# Substitutions in a minibinder against a Burkholderiales cupin protein

The surface that the binder covers on its target, a cupin domain-containing protein from Burkholderiales, is made mostly of loops, with short stretches of strand and part of a helix. It mixes nonpolar side chains with arginines, small polar residues and exposed backbone. All structures and binding effects here come from computation, not measurement.

Target sequence: MATEKTSTSSSEHRRPKRIQFFHAADAQDLLESGAMHFKPLPPERAELNPVFAQGVKEGSVSRLLFQAENGFSLVYSWFKSGFRLPAHSHDTDCLYYVISGEIRYGTQVLGCGDGFFVPAHTVYGYTPGPQGVEILEFRSVSEFDIELISAPMSAWERAAHMVQSSLERWRSENPPARASSGLG

Starting binder, 70 residues: MEEKFLENFDYYVASIVAGNGEIPKNEKGEPFTKEEIKLLIKLFEKEKDEYDEFMKKIIEKAIEILKKKL

Structure prediction before any mutation:
Amino acid sequence: MATEKTSTSSSEHRRPKRIQFFHAADAQDLLESGAMHFKPLPPERAELNPVFAQGVKEGSVSRLLFQAENGFSLVYSWFKSGFRLPAHSHDTDCLYYVISGEIRYGTQVLGCGDGFFVPAHTVYGYTPGPQGVEILEFRSVSEFDIELISAPMSAWERAAHMVQSSLERWRSENPPARASSGLG
Amino acid sequence: MEEKFLENFDYYVASIVAGNGEIPKNEKGEPFTKEEIKLLIKLFEKEKDEYDEFMKKIIEKAIEILKKKL
């Protein structure tokens, strides 16, 4: 039975891991990359989908900086003043680091160098400060989900109104250099 | 007053649970009064049945935290 043990050992060996480099200029948009998967959305809010898609486009920039073959992903996000997603969760642990600006979450105000940890399947929500925020998002997986809370239609309509009322302000907010890197 | 709490319902629920027993300030930047806390509890009790079981449990936890502040 030495053949079975040797075969098992051979099949479990992987090629040695190598150093991997990433360059911000090569980063894909997070949604276009396919790394983040939306859980099914309530069909009754489908008529508001264009409003929320515009809000993400106008109020934020998210780039997939790194996606490892065996795990790990790193996302850069710039959220404009007052931008916020509906409360949501992810199917993996998430670690957030503030590059610039601030995050407001409950009683916490997190500035440059600060951060927070969200365990898998934990509903959370935060708001950028008045100058917006740039963050890094670390996950020990290469792909992950996003699950928006179940909410009544009136809550979705209030969120859509906030987006619509913010669009002109967001258009006047110029991207920092890190958010513009995809043009290379 | 009630409409402004509803506009930020998910924010208040998430923040109260994340605050480790602390609650965020009201719209004026001041601590919630006991009257405002009672209003939040009434709103959360009314709205929780419109959400799925996962979110309902989180709302119920937020209600428990709010009741401790009365």

The starting design has no reliably predicted position on the target. Each mutant is made from the best design so far, called the parent, and is compared with it.

## 1. Ala18 to Gly

Binder Ala18, in helix 1, has no assignable contacts because the parent's position is uncertain. With Gly here, the mutant ranks about level with the parent and is not kept. Gly18 only grazes target Tyr105, so removing the methyl group appears to offer little.

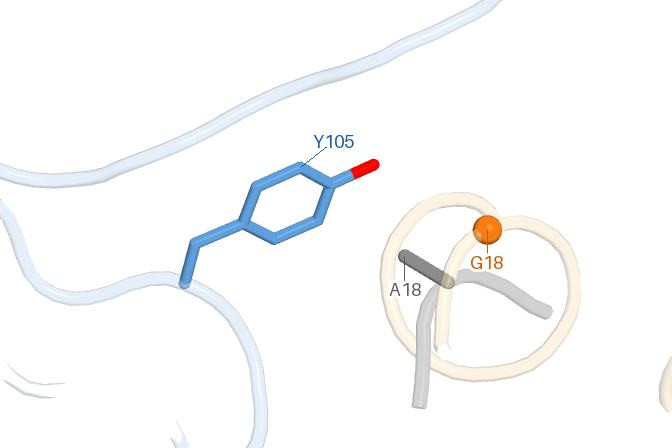
Ala18 to Gly near target Tyr105, with the old side chain in gray, the new in orange and target residues in blue. These views use one predicted model apiece and draw its polar contacts as dashes; the text counts only contacts that most of the models share.

## 2. Tyr11 to Ile and Ser15 to Asn

Both binder residues lie in helix 1, and neither has a defined partner in the parent. The mutant is a better predicted binder and becomes the parent.

Ile11 rests on target Gly125, and Asn15 lies against target Tyr105 and Gly106. Glycine leaves the target backbone accessible, which may suit a compact nonpolar side chain better than a bulky phenol. The substitutions come together, so neither can be credited alone.

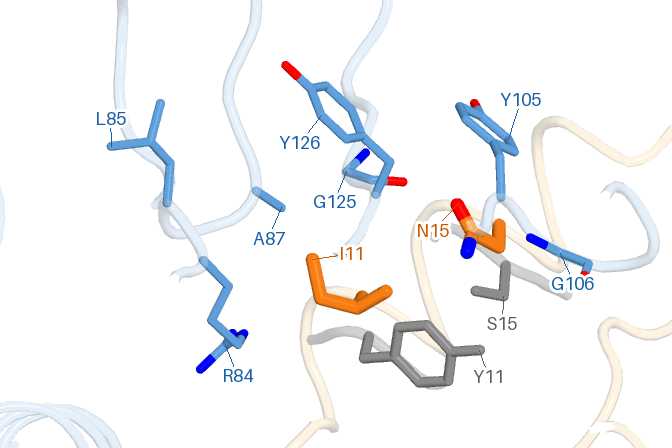
Tyr11 to Ile and Ser15 to Asn, with target residues including Tyr105, Gly106 and Gly125.

## 3. Ile23 to His

Ile23, in the binder loop after helix 1, brushes target Thr107. The His mutant scores below the parent, so Ile stays. The binder can no longer be placed with confidence. So light a contact hardly explains this, though an imidazole ring may fit the loop poorly.

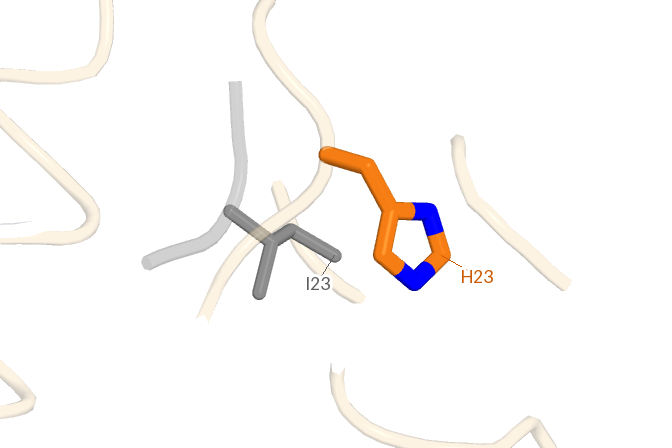
Ile23 to His, with the mutant laid onto the parent's pose and no target residue near enough to draw.

## 4. Tyr51 to Met

From the binder loop after helix 2, Tyr51 lies across target Ser150, Ala151 and Pro152. Met gives a poorer predicted binder and is dropped. This mutant has no dependable placement on the target. Aromatic rings pack well against proline and backbone, and flexible Met probably cannot replace that flat surface.

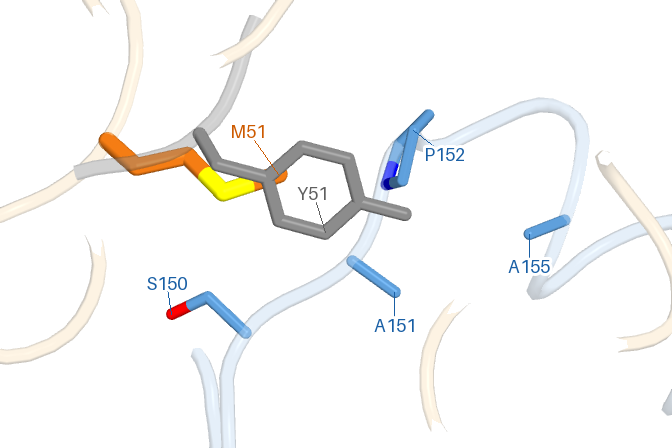
Tyr51 to Met, with target Ser150, Ala151, Pro152 and Ala155.

## 5. Asn8 to Gln

Asn8 in binder helix 1 makes marginal contact with target Arg84. The ranking hardly moves with Gln, and Asn is retained. Gln8 meets Arg84 just as lightly, so the longer amide seems to add nothing.

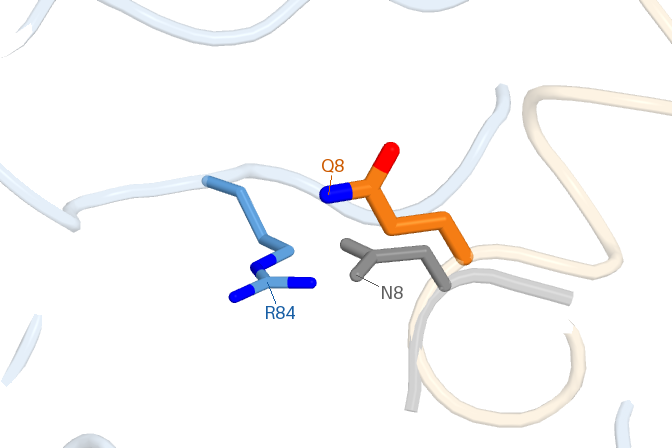
Asn8 to Gln beside target Arg84.

## 6. Lys25 to Leu

The binder's loop residue Lys25 skims target Gly106 and Thr107. The mutant is predicted to bind more tightly, and Leu25 is carried forward.

Leu25 packs against Thr107 and forms a main-chain hydrogen bond with Gly106, while elsewhere binder Leu6 loses its backbone hydrogen bond to target Arg158. Leucine may suit the threonine's methyl group better than a charged lysine does, letting the backbones approach.

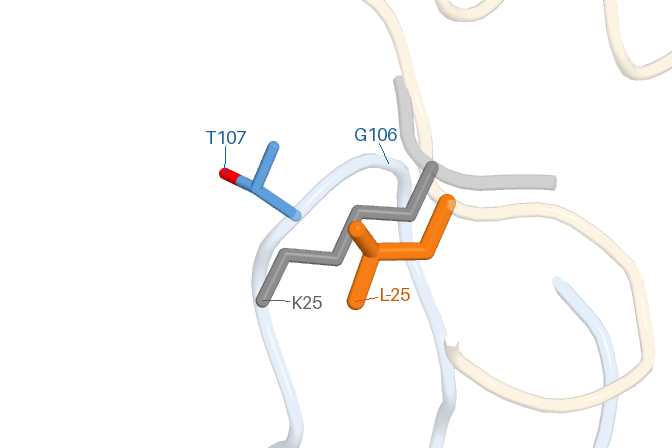
Lys25 to Leu, with target Gly106 and Thr107.

## 7. Gly29 to Gln

Farther along that binder loop, Gly29 only just reaches target Arg104. The Gln mutant ranks higher and takes over as parent. Its new side chain lies against Arg104, probably supplying contact surface that glycine lacks.

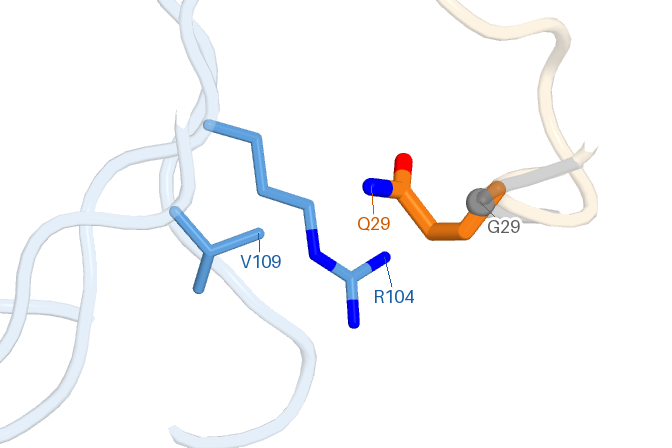
Gly29 to Gln, with target Arg104 and Val109.

## 8. Pro24 to Gln and Asp52 to Thr

These binder residues occupy separate loops, Pro24 against target Gly106 and Asp52 against target Ser150. The mutant scores far below the parent and is discarded.

Gln24 merely brushes Gly106 and Thr107, and Thr52 scarcely meets Ser150. Binder Asn15 gains a hydrogen bond to the backbone of target Gly125 but stops packing against Gly106. Looser contact at both sites, or the loss of proline's rigidity, could be responsible.

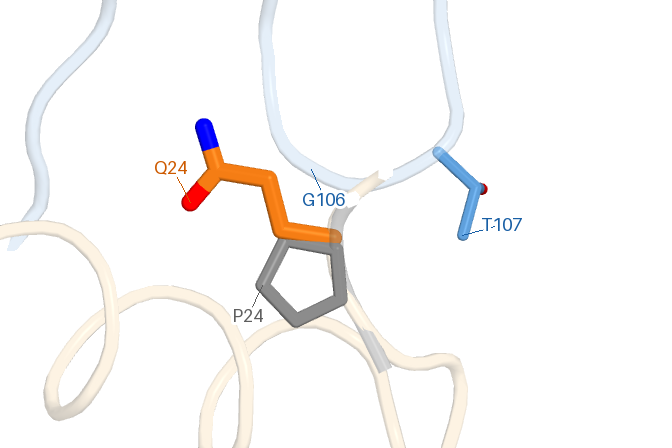
Pro24 to Gln, with target Gly106 and Thr107.

## 9. Glu7 to Leu and Met55 to Ser

Glu7 in binder helix 1 contacts target Met162 and hydrogen-bonds through its backbone to target Arg84. Met55 in helix 3 rests on target Ile149. Predicted binding is essentially unchanged, and the parent stands.

Leu7 keeps the old contacts and adds packing against Arg84, whereas Ser55 only grazes Ile149 and Ser150. Binder Phe54 loses its packing on target Val123, and binder Asn15 again trades Gly106 packing for the Gly125 hydrogen bond. Gains and losses may cancel.

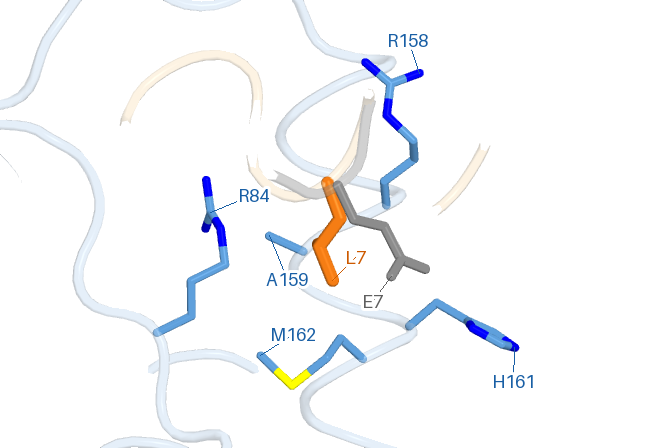
Glu7 to Leu, with target residues including Arg84, Arg158 and Met162.

## 10. Glu50 to Leu and Met55 to Ser

Glu50 in binder helix 2 sits against target Pro152, and binder Met55 against target Ile149. This mutant scores about the same as the parent and is not adopted.

Leu50 still meets Pro152. Ser55 here packs against Ile149 and hydrogen-bonds to the backbone and side chain of target Ser150, but binder Asp10 loses its packing on Ile149. The new bonds may only repay that loss and the cost of displacing water.

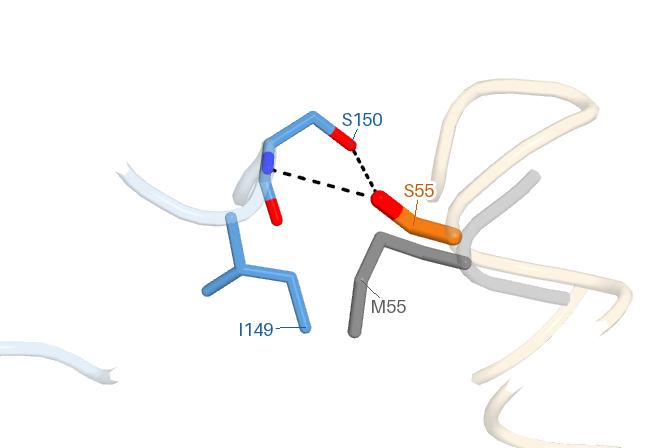
Met55 to Ser, with target Ile149 and Ser150.

## 11. Glu7 to Leu, Met55 to Ser and Ile58 to Leu

Binder Glu7 contacts target Arg84 and Met162, Met55 contacts target Ile149, and Ile58 in helix 3 lightly touches target Val123. The mutant scores above the parent, and all three substitutions are kept.

Leu58 packs against Val123. Leu7 keeps its backbone hydrogen bond and nestles among target Arg84, Arg158 and Met162. Ser55 rests on Ile149 and hydrogen-bonds to target Ser150, which also bonds to the backbone of binder Asp52. Mutant 9 differs only in having Ile58, so Leu58 makes the difference in this combination, perhaps because its branching reaches Val123 better.

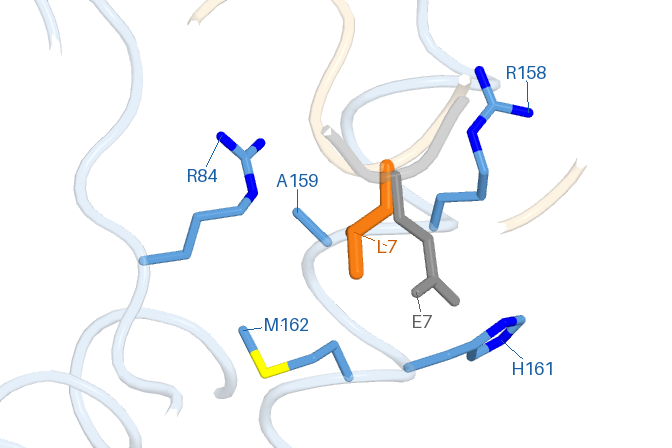
Glu7 to Leu among target Arg84, Arg158, Ala159, His161 and Met162.

## 12. Ile23 to Thr and Glu50 to Leu

Binder Ile23 makes glancing contact with target Thr107, while Glu50 rests on target Pro152. Together the substitutions give a better predicted binder, which becomes the parent.

Thr23 forms a main-chain hydrogen bond with Thr107, and Leu50 stays on Pro152. Target Tyr105 gains hydrogen bonds with the backbones of binder Asn15 and Gly19, plus packing from Glu22. Binder Asp10, Pro24 and Tyr51 lose packing on target Ile149, Gly106 and Ser150, respectively. The gains cluster near Thr23, suggesting that a small polar residue reseats the loop, although no mutant isolates it.

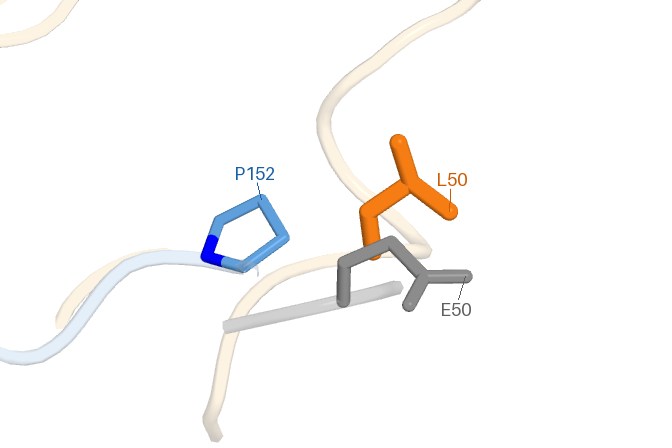
Glu50 to Leu beside target Pro152.

## 13. Pro24 to Gln and Phe54 to Ser

Binder Pro24 now only skims target Gly106, and Phe54 in helix 3 spans target Val123 and Ile149. The mutant is predicted to bind far more weakly and is dropped.

Gln24 grazes target Tyr105, Ser54 finds no lasting partner, and the binder shifts. Binder Asp10 leaves target Ala87 for Ala155 and, like binder Glu47, forms a salt bridge with target Arg158. Binder Ala14 comes off Val123. Removing the phenyl ring plausibly costs a nonpolar anchor, but Gln24 may also contribute.

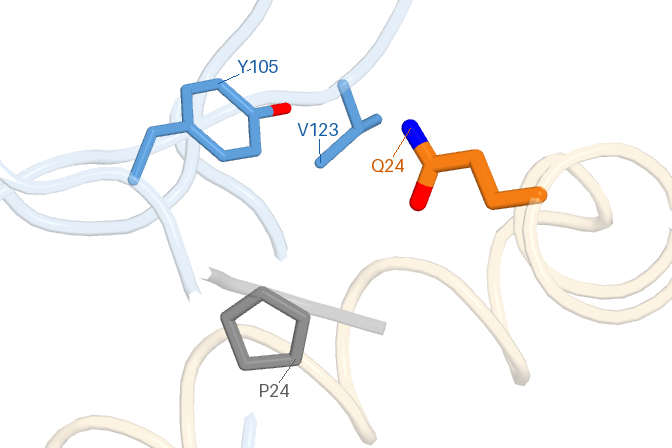
Pro24 to Gln, with the parent laid onto the new pose beside target Tyr105 and Val123.

## 14. Pro24 to Gln, Asp52 to Thr and Phe54 to Ser

In the parent, Pro24 and Asp52 lightly touch target Gly106 and Ser150, respectively, and Phe54 covers target Val123 and Ile149. The mutant ranks far lower, leaving the parent in place.

Ser54 has no stable contact, and Thr52 brushes Ser150. Gln24 makes a main-chain hydrogen bond with target Thr107, and binder Asn15 and Ser55 gain bonds to target Tyr105 and Ser150. However, binder Gly19, Glu22 and Gln29 lose theirs to target Tyr105, Gln108 and Arg104. The new bonds apparently cannot offset these losses and the missing ring.

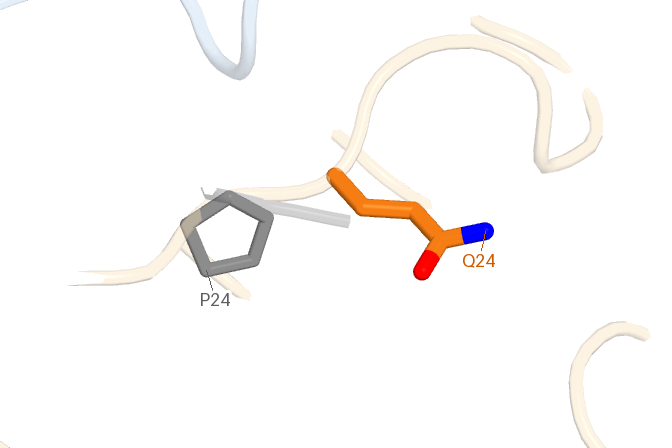
Pro24 to Gln, with the parent laid onto the new pose and no target residue near enough to draw.

## 15. Pro24 to Gln and Asp52 to Thr

The substitutions of mutant 8 are made in the current parent, where Pro24 grazes target Gly106 and Asp52 grazes target Ser150. The result is a far poorer predicted binder, which is not kept.

Gln24 skims Gly106 and Thr107, and Thr52 skims Ser150. Target Tyr105 loses its hydrogen bonds to the backbones of binder Asn15 and Gly19, along with packing from Glu22. A large drop thus occurs even with Phe54 intact. Proline may hold the loop in shape for its neighbors: every mutant with Gln24 ranks far lower, though none carries it alone.

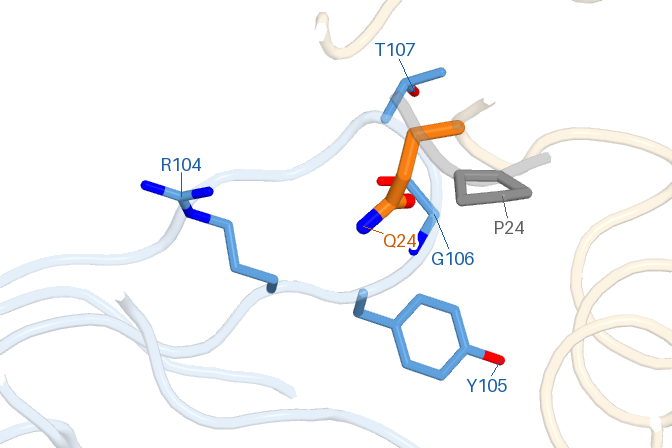
Pro24 to Gln, with target Arg104, Tyr105, Gly106 and Thr107.

## The resulting design and the target's preferences

Mutant 12 is the best design overall, ranking far above the start with a confidently predicted interface. It carries Glu7 to Leu, Tyr11 to Ile, Ser15 to Asn, Ile23 to Thr, Lys25 to Leu, Gly29 to Gln, Glu50 to Leu, Met55 to Ser and Ile58 to Leu.

Final sequence: MEEKFLLNFDIYVANIVAGNGETPLNEKQEPFTKEEIKLLIKLFEKEKDLYDEFSKKLIEKAIEILKKKL

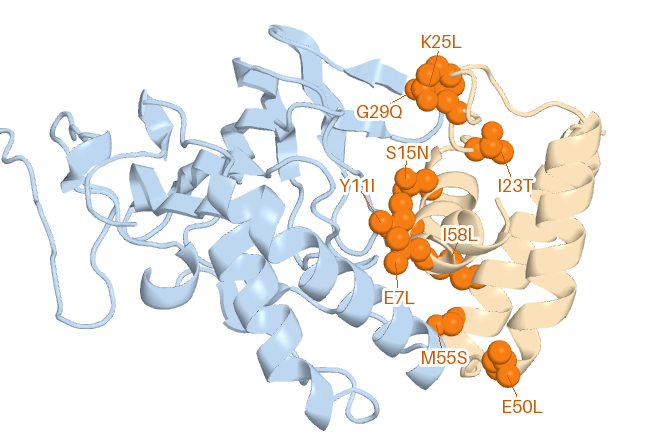
The final complex, with the target in pale blue, the binder in pale orange and side chains that differ from the start as orange spheres.

Along binder helix 1, the predictions favor a combination of aliphatic and polar side chains. Leu7 lies among target Arg84, Arg158 and Met162, Ile11 covers target Gly125, Asn15 hydrogen-bonds to target Tyr105 and Gly125, and the unchanged Asp10 forms a salt bridge with Arg84. In the following loop, they favor small polar Thr23 and nonpolar Leu25 against target Thr107, with Gln29 long enough to reach target Arg104.

Farther along, the favored design has aromatic Tyr51 on target Ala151 and Pro152, aromatic Phe54 across target Val123 and Ile149, and Leu58 on Val123, with Ser55 bonding to the backbone of target Ser150. The predictions disfavor His at binder position 23, Met at 51, and Gln at 24 combined with Thr at 52 or Ser at 54. They also caution against accepting new hydrogen bonds or salt bridges at the expense of established packing.